Student: How does a small helical protein grip a site that is mostly loop, where acidic side chains and backbone groups are mixed with a few greasy residues? The target is a MazF protein from Methanoplanus, annotated as a transcriptional modulator of MazE/toxin.

The target sequence: MPAYRKGDVVLATVGMNGRWPDKVRPAVIIRDSGGKDVELCPVTSRIPNSGNFIPVELYDFESGGLDMFSESYILLSEKRTIKKREIVCRKGRLSKEFILEITAAFSS

The starting minibinder, 76 residues long: SFYEILKKLAKKAGIDLERLIEFAQYAIRLAKHGRKEITDEILRKMIRLFFKMNGNEDKELQERLLEAVVEYLKSQ

Tutor: It has to cover nonpolar surface while giving partners to the polar groups it takes away from water. All the structures and effects here are computed, by comparing predicted interfaces, and none is measured. Each variant changes the binder and is judged against the parent sequence, meaning the best design so far.

Student: What does K45->M do?

Tutor: It scores far below the parent sequence. K45, on binder helix 3, hydrogen bonds to the backbone of target Y59 and F61. Methionine has similar reach but cannot donate those bonds, which may be why no reliable binding arrangement emerges.

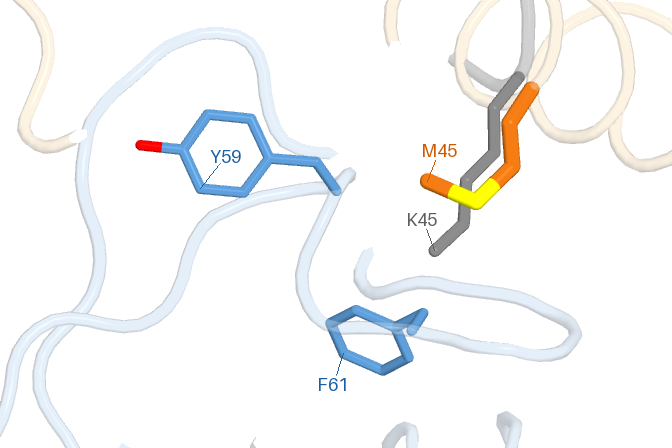
K45->M near target Y59 and F61, with the old side chain gray, the new one orange and target residues blue. Dashes in these pictures mark polar contacts in a single prediction; some don't hold up in repeat predictions, and the text doesn't count them.

Student: And Y3->K, on helix 1?

Tutor: This variant scores above the starting design and becomes the parent sequence. Neither tyrosine nor lysine has a lasting contact with the target here, so the contacts don't explain the gain.

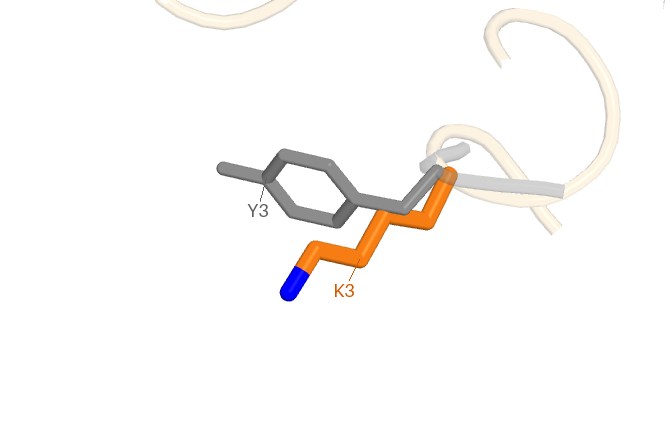
Y3->K, with no target residue near enough to draw.

Student: What about F23->G, on helix 2?

Tutor: It is predicted to destabilize the complex greatly. Binder F23 only grazes target L58 and F69, yet with glycine the placement of the binder becomes uncertain. Glycine removes the whole ring and favors helices poorly, so the damage could extend to the binder's own structure.

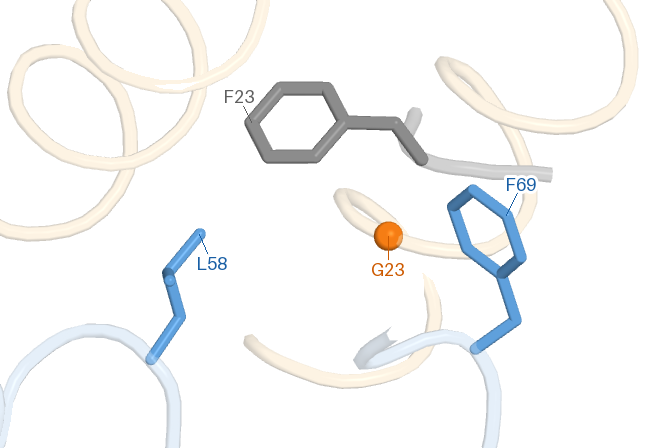
F23->G laid onto the earlier design's pose, beside target L58 and F69.

Student: How does K45->V fare?

Tutor: Far below the parent sequence. Valine makes no persistent target contact where lysine bonded to the backbone. The binder shifts, and its E22 leaves target F69. With both a long and a short nonpolar replacement faring badly, the amino group looks like the important feature.

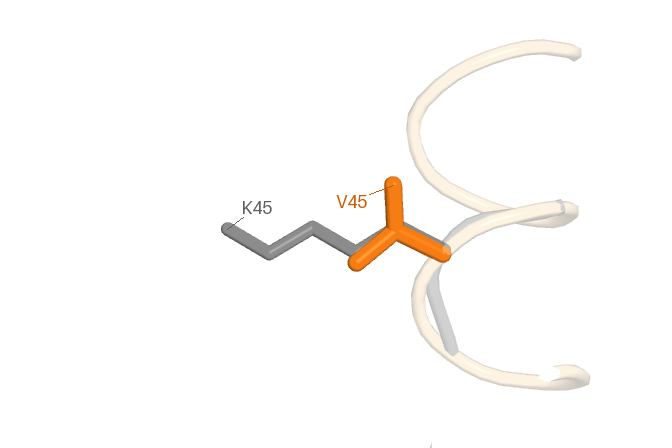
K45->V with the old binder laid onto the new pose and no target residue near enough to draw.

Student: Suppose we take E22->Y?

Tutor: The score is essentially unchanged, and the parent sequence stays. The glutamate on helix 2 rests against target F69, whereas tyrosine only brushes it, and binder M53 picks up a contact with that ring. Offering an aromatic neighbor does not guarantee useful packing.

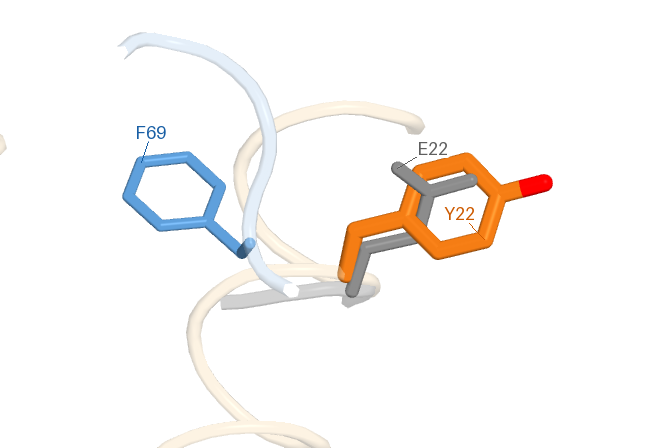
E22->Y beside target F69.

Student: What happens with F50->E?

Tutor: A large destabilization is predicted. F50, on binder helix 3, lies against target F69, and with glutamate the complex has no dependable arrangement. A carboxylate is costly to take out of water, and a phenyl ring probably offers it little in return.

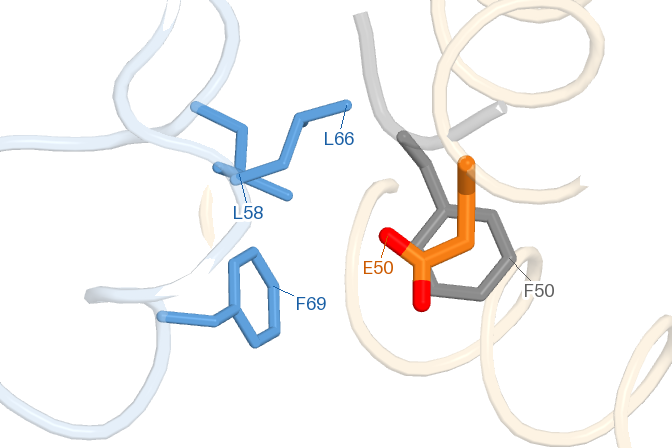
F50->E near target L58, L66 and F69.

Student: Take F23->L, I42->F, K45->A and M46->S together.

Tutor: That variant scores far below the parent sequence, and its docking is unresolved. Binder I42 covered target Y59, M46 covered L58 and Y59, and F23 skimmed L58 and F69. Alanine also gives up the backbone bonds of K45. That loss might suffice, but the four effects cannot be separated.

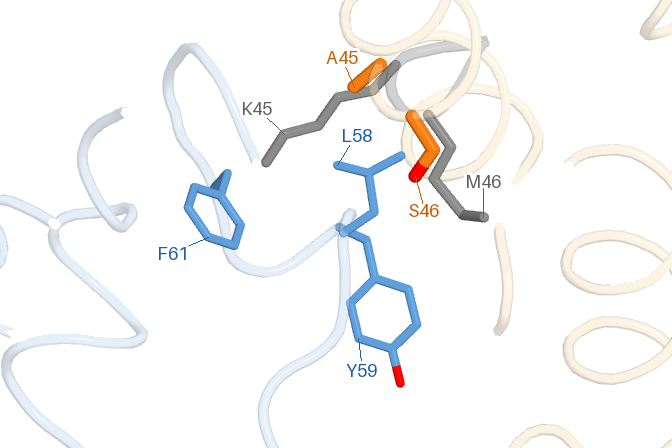
K45->A and M46->S laid onto the earlier design's pose, near target L58, Y59 and F61.

Student: What does L30->M give?

Tutor: It is predicted to destabilize the complex severely. L30, on binder helix 2, fits against target E57 and Y59, and the methionine variant cannot be placed with confidence. Both side chains are nonpolar, so leucine's compact, branched shape may be what suits this spot.

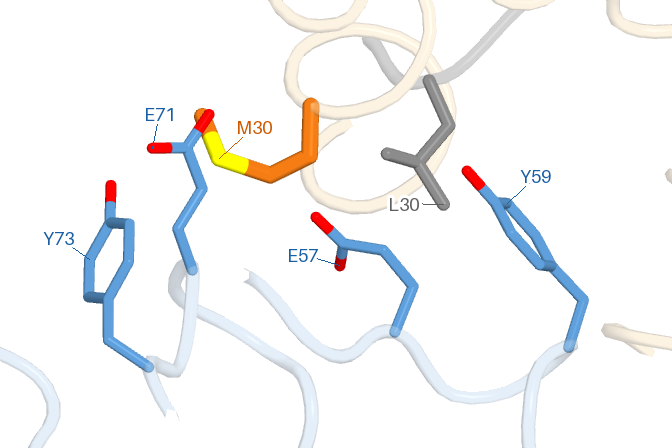
L30->M laid onto the earlier design's pose, near target E57, Y59, E71 and Y73.

Student: And F23->V, R35->W, M46->V and M53->W in one variant?

Tutor: It falls far below the parent sequence, with no trustworthy pose. R35, in a binder loop, hydrogen bonded to target Y59 and formed a salt bridge with D60, a charge pairing tryptophan cannot make. The valines shrink side chains beside target L58, and the other tryptophan adds bulk where M53 lay on target G64 and G65. Any of these could contribute.

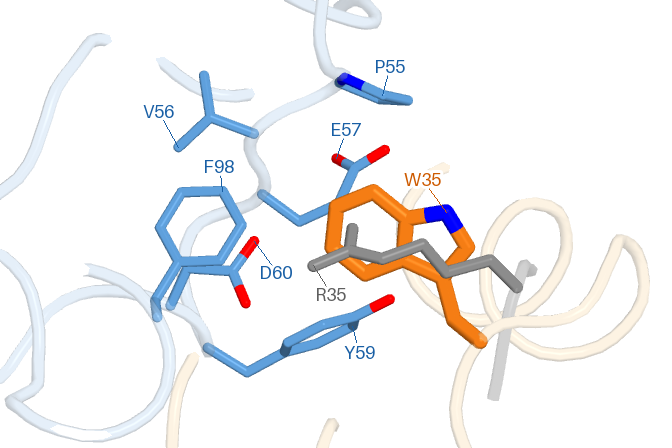
R35->W laid onto the earlier design's pose, near target P55, E57, Y59 and D60.

Student: What about E22->N?

Tutor: It scores level with the parent sequence, which is retained. Like tyrosine, asparagine hardly reaches target F69, and binder M53 again gains contact with that ring. Position 22 seems to accept quite different sizes and to need no charge.

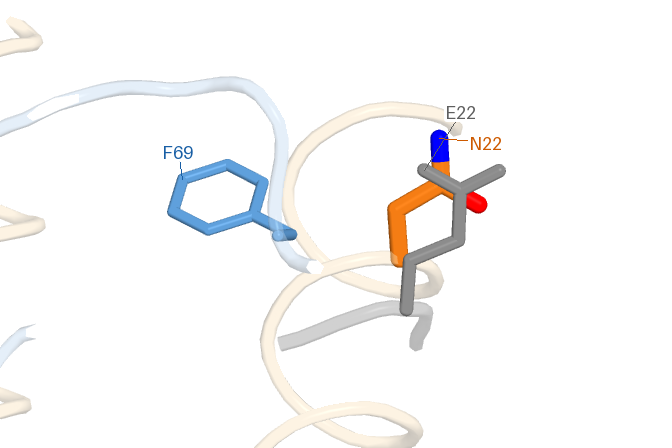
E22->N beside target F69.

Student: How about R19->E, R29->A, F50->L and M53->I?

Tutor: Together they are predicted to destabilize the complex greatly, and no clear binding mode remains. Binder R19 and F50 leaned on target F69, R29 grazed F69 and S70, and M53 covered G64 and G65. Removing two positive charges and adding a negative one plausibly suits this acidic loop poorly, though the altered packing could matter as much.

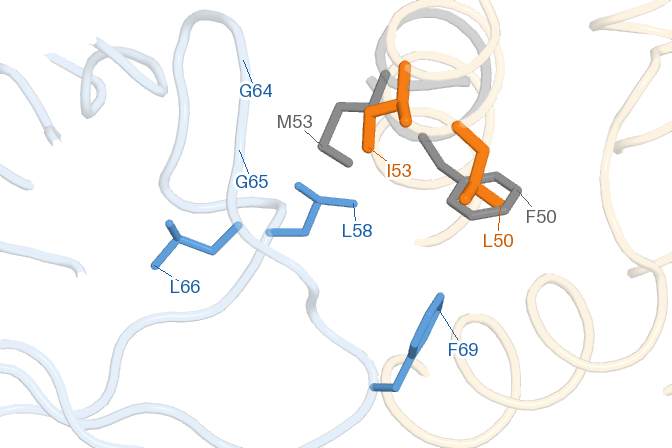
M53->I and F50->L laid onto the earlier design's pose, near target L58, G64, G65, L66 and F69.

Student: What comes of Y26->F, R35->N, K45->L and M53->E?

Tutor: The score lands far below the parent sequence, and the binder finds no convincing position. Y26, on binder helix 2, hydrogen bonded to target E57 and the backbone of L58. The variant removes that hydroxyl, the charge R35 paired with target D60, and the amino group of K45, while putting an acid where M53 met the target's glycines. No single loss can be blamed.

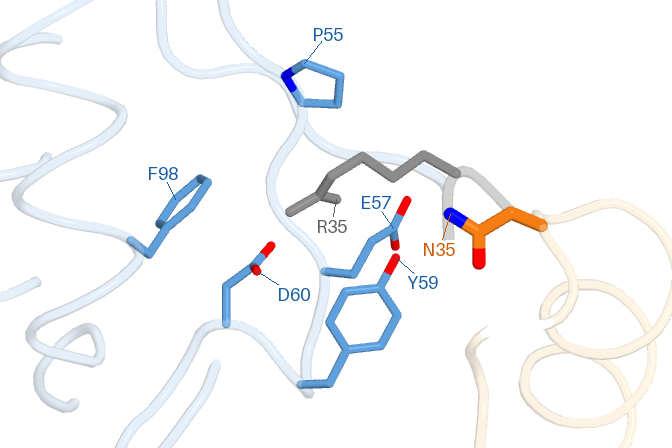
R35->N laid onto the earlier design's pose, near target P55, E57, Y59 and D60.

Student: And the binder substitutions K8->E, Q25->N, E37->P and L66->F?

Tutor: This set is predicted to stabilize the complex, and all four join Y3->K in the parent sequence. None touches the target steadily, before or after. Elsewhere, binder F23 now settles against target L58 and M53 against F69, while E22 leaves F69. A stiffer loop from proline or altered packing among the helices might be responsible, but no substitution can be credited alone.

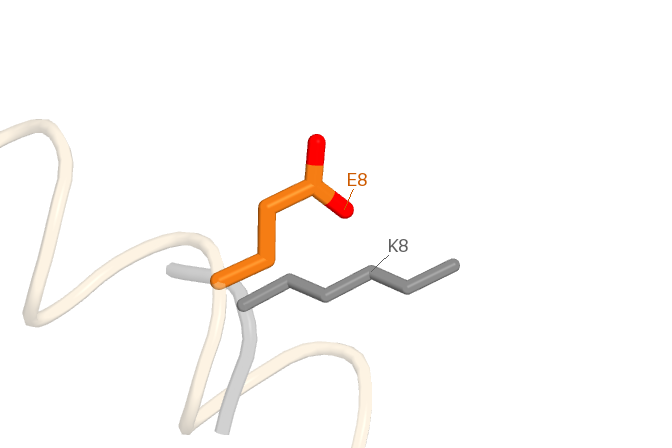
K8->E, with no target residue near enough to draw.

Student: What do R19->N, F23->L, I38->A and F50->M do?

Tutor: They score far below the new parent sequence, leaving the docking in doubt. In that parent, binder R19 forms a salt bridge with target D67 and bonds to its backbone, and asparagine has neither the charge nor the reach. The others trim binder I38 from target Y59 and remove the rings of F23 and F50 from target F69. The harm may be shared.

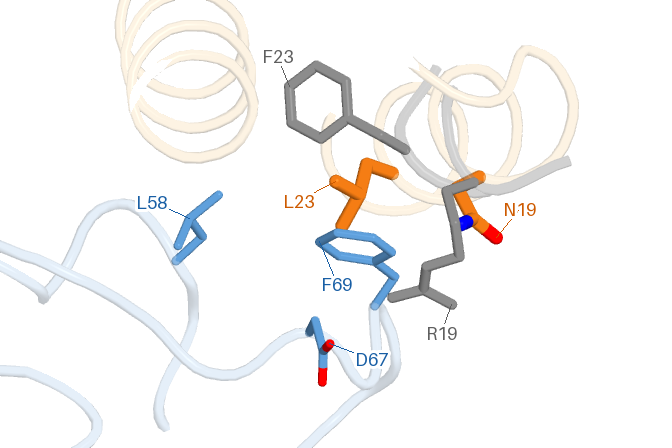
R19->N and F23->L laid onto the earlier design's pose, near target L58, D67 and F69.

Student: What about Y26->F by itself?

Tutor: The predicted destabilization is large, and no credible pose is found. Phenylalanine keeps the ring that sat against target L58 and F69 but lacks the hydroxyl. Since that is the only difference, the hydrogen bonds to target E57 and the L58 backbone are very likely important.

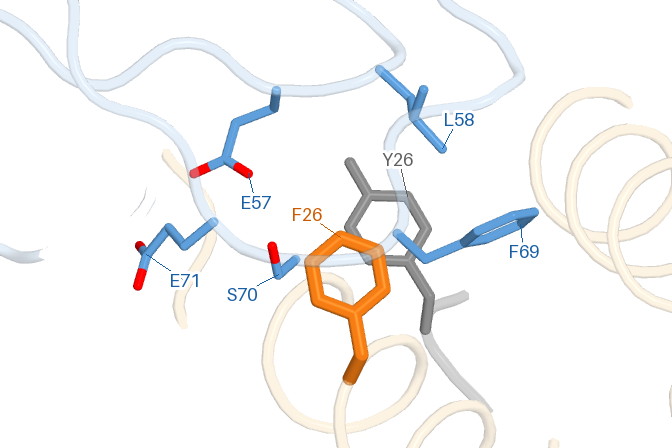
Y26->F near target E57, L58, F69, S70 and E71.

Student: And L49->I, on helix 3?

Tutor: It scores far below the parent sequence. Leucine reaches target L58, F61 and S63, but isoleucine keeps only L58. Binder M53 trades target L58 and G64 for L66 and D67, and binder R35 loses target P55. Moving the branch nearer the backbone apparently spoils the fit, even at equal size.

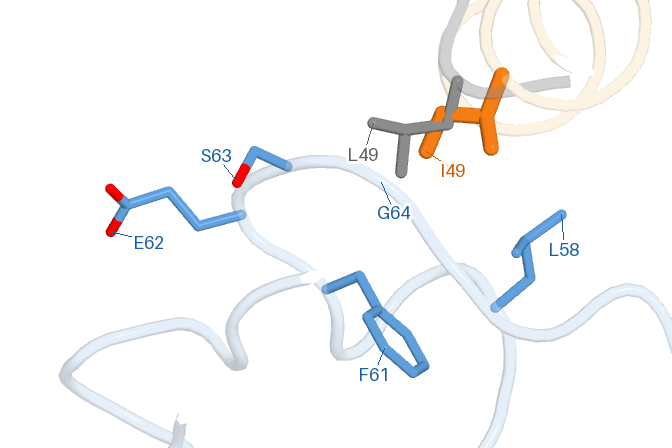
L49->I near target L58, F61, E62, S63 and G64.

Student: What does K36->Q do, in the binder's loop?

Tutor: It scores below the parent sequence, though not drastically. Glutamine lies against target Y59 as lysine did, but binder F23 loses target L58 and binder L49 loses F61. The positive charge may help near the target's acidic residues, although K36 shows no salt bridge.

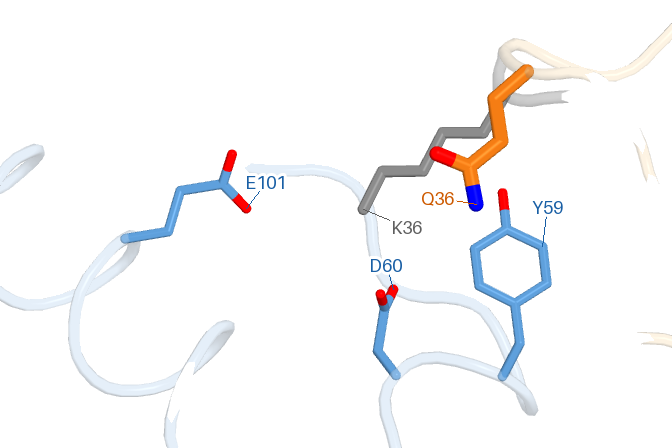
K36->Q near target Y59, D60 and E101.

Student: What about binder K12->A, L20->I, A27->Q and R64->Q?

Tutor: They are predicted to destabilize the complex greatly. None of these positions holds a target contact in either form, yet binder R35, L49 and M53 lose target P55, F61 and G64 respectively. Perhaps the helices pack differently, but the contacts do not reveal which substitution is responsible.

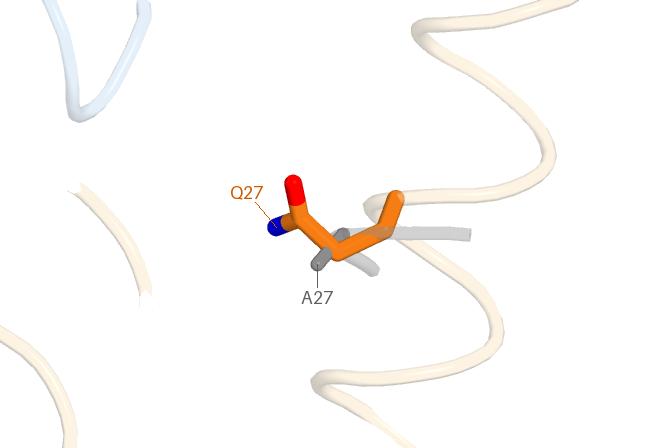
A27->Q, with no target residue near enough to draw.

Student: How does F23->V do alone?

Tutor: It scores far below the parent sequence. Valine retains target F69 but not L58. Binder Y26 also loses its packing against L58, and L49 loses target F61 and S63, while M53 gains target D67. Together with the glycine result, this suggests that the large ring both fills space and supports its neighbors.

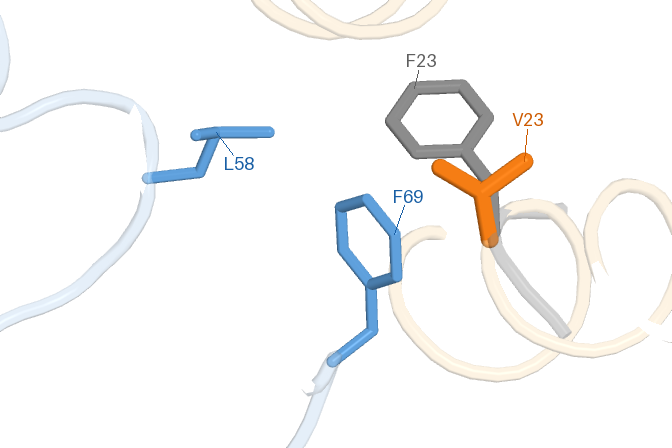
F23->V beside target L58 and F69.

Student: Which design comes out best overall?

Tutor: The one carrying Y3->K, K8->E, Q25->N, E37->P and L66->F. It scores far above the starting design and has a confidently predicted interface, although none of the five substituted residues makes steady contact with the target.

Its sequence: SFKEILKELAKKAGIDLERLIEFANYAIRLAKHGRKPITDEILRKMIRLFFKMNGNEDKELQERLFEAVVEYLKSQ

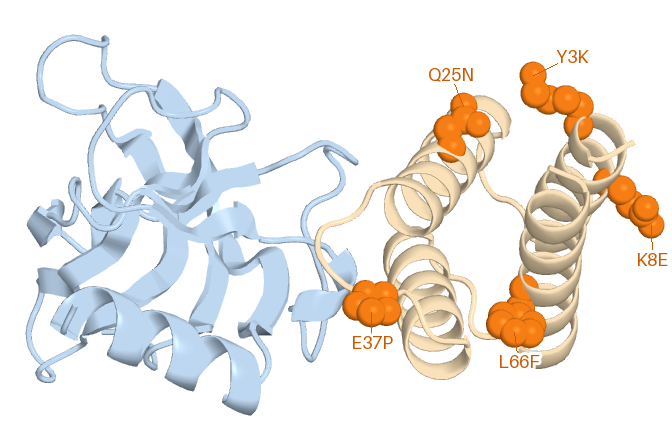
The whole final complex, with the target pale blue, the binder pale orange and side chains that differ from the start as orange spheres.

Student: So what does this target want from a binder?

Tutor: The predictions favor nonpolar cover for target L58, Y59 and F69, with well-placed hydrogen bond donors alongside. On the binder, that means lysine at 45 for the backbone of target Y59 and F61, and tyrosine at 26 for target E57 and the L58 backbone. It also means phenylalanine at 23 and 50, leucine at 30 and 49, and preferably lysine at 36.

Binder R19 pairs with target D67, I38, I42 and M46 surround target Y59, and M53 lies across the target's glycines, but these were changed only in groups, so their individual needs are less certain. Binder position 22 is tolerant.

The predictions argue against removing the donors at 26 and 45, shrinking the ring at 23, putting an acid at 50, or treating methionine and isoleucine as stand-ins for leucine. Positions away from the target also deserve care, since changes there can move the predicted stability in either direction.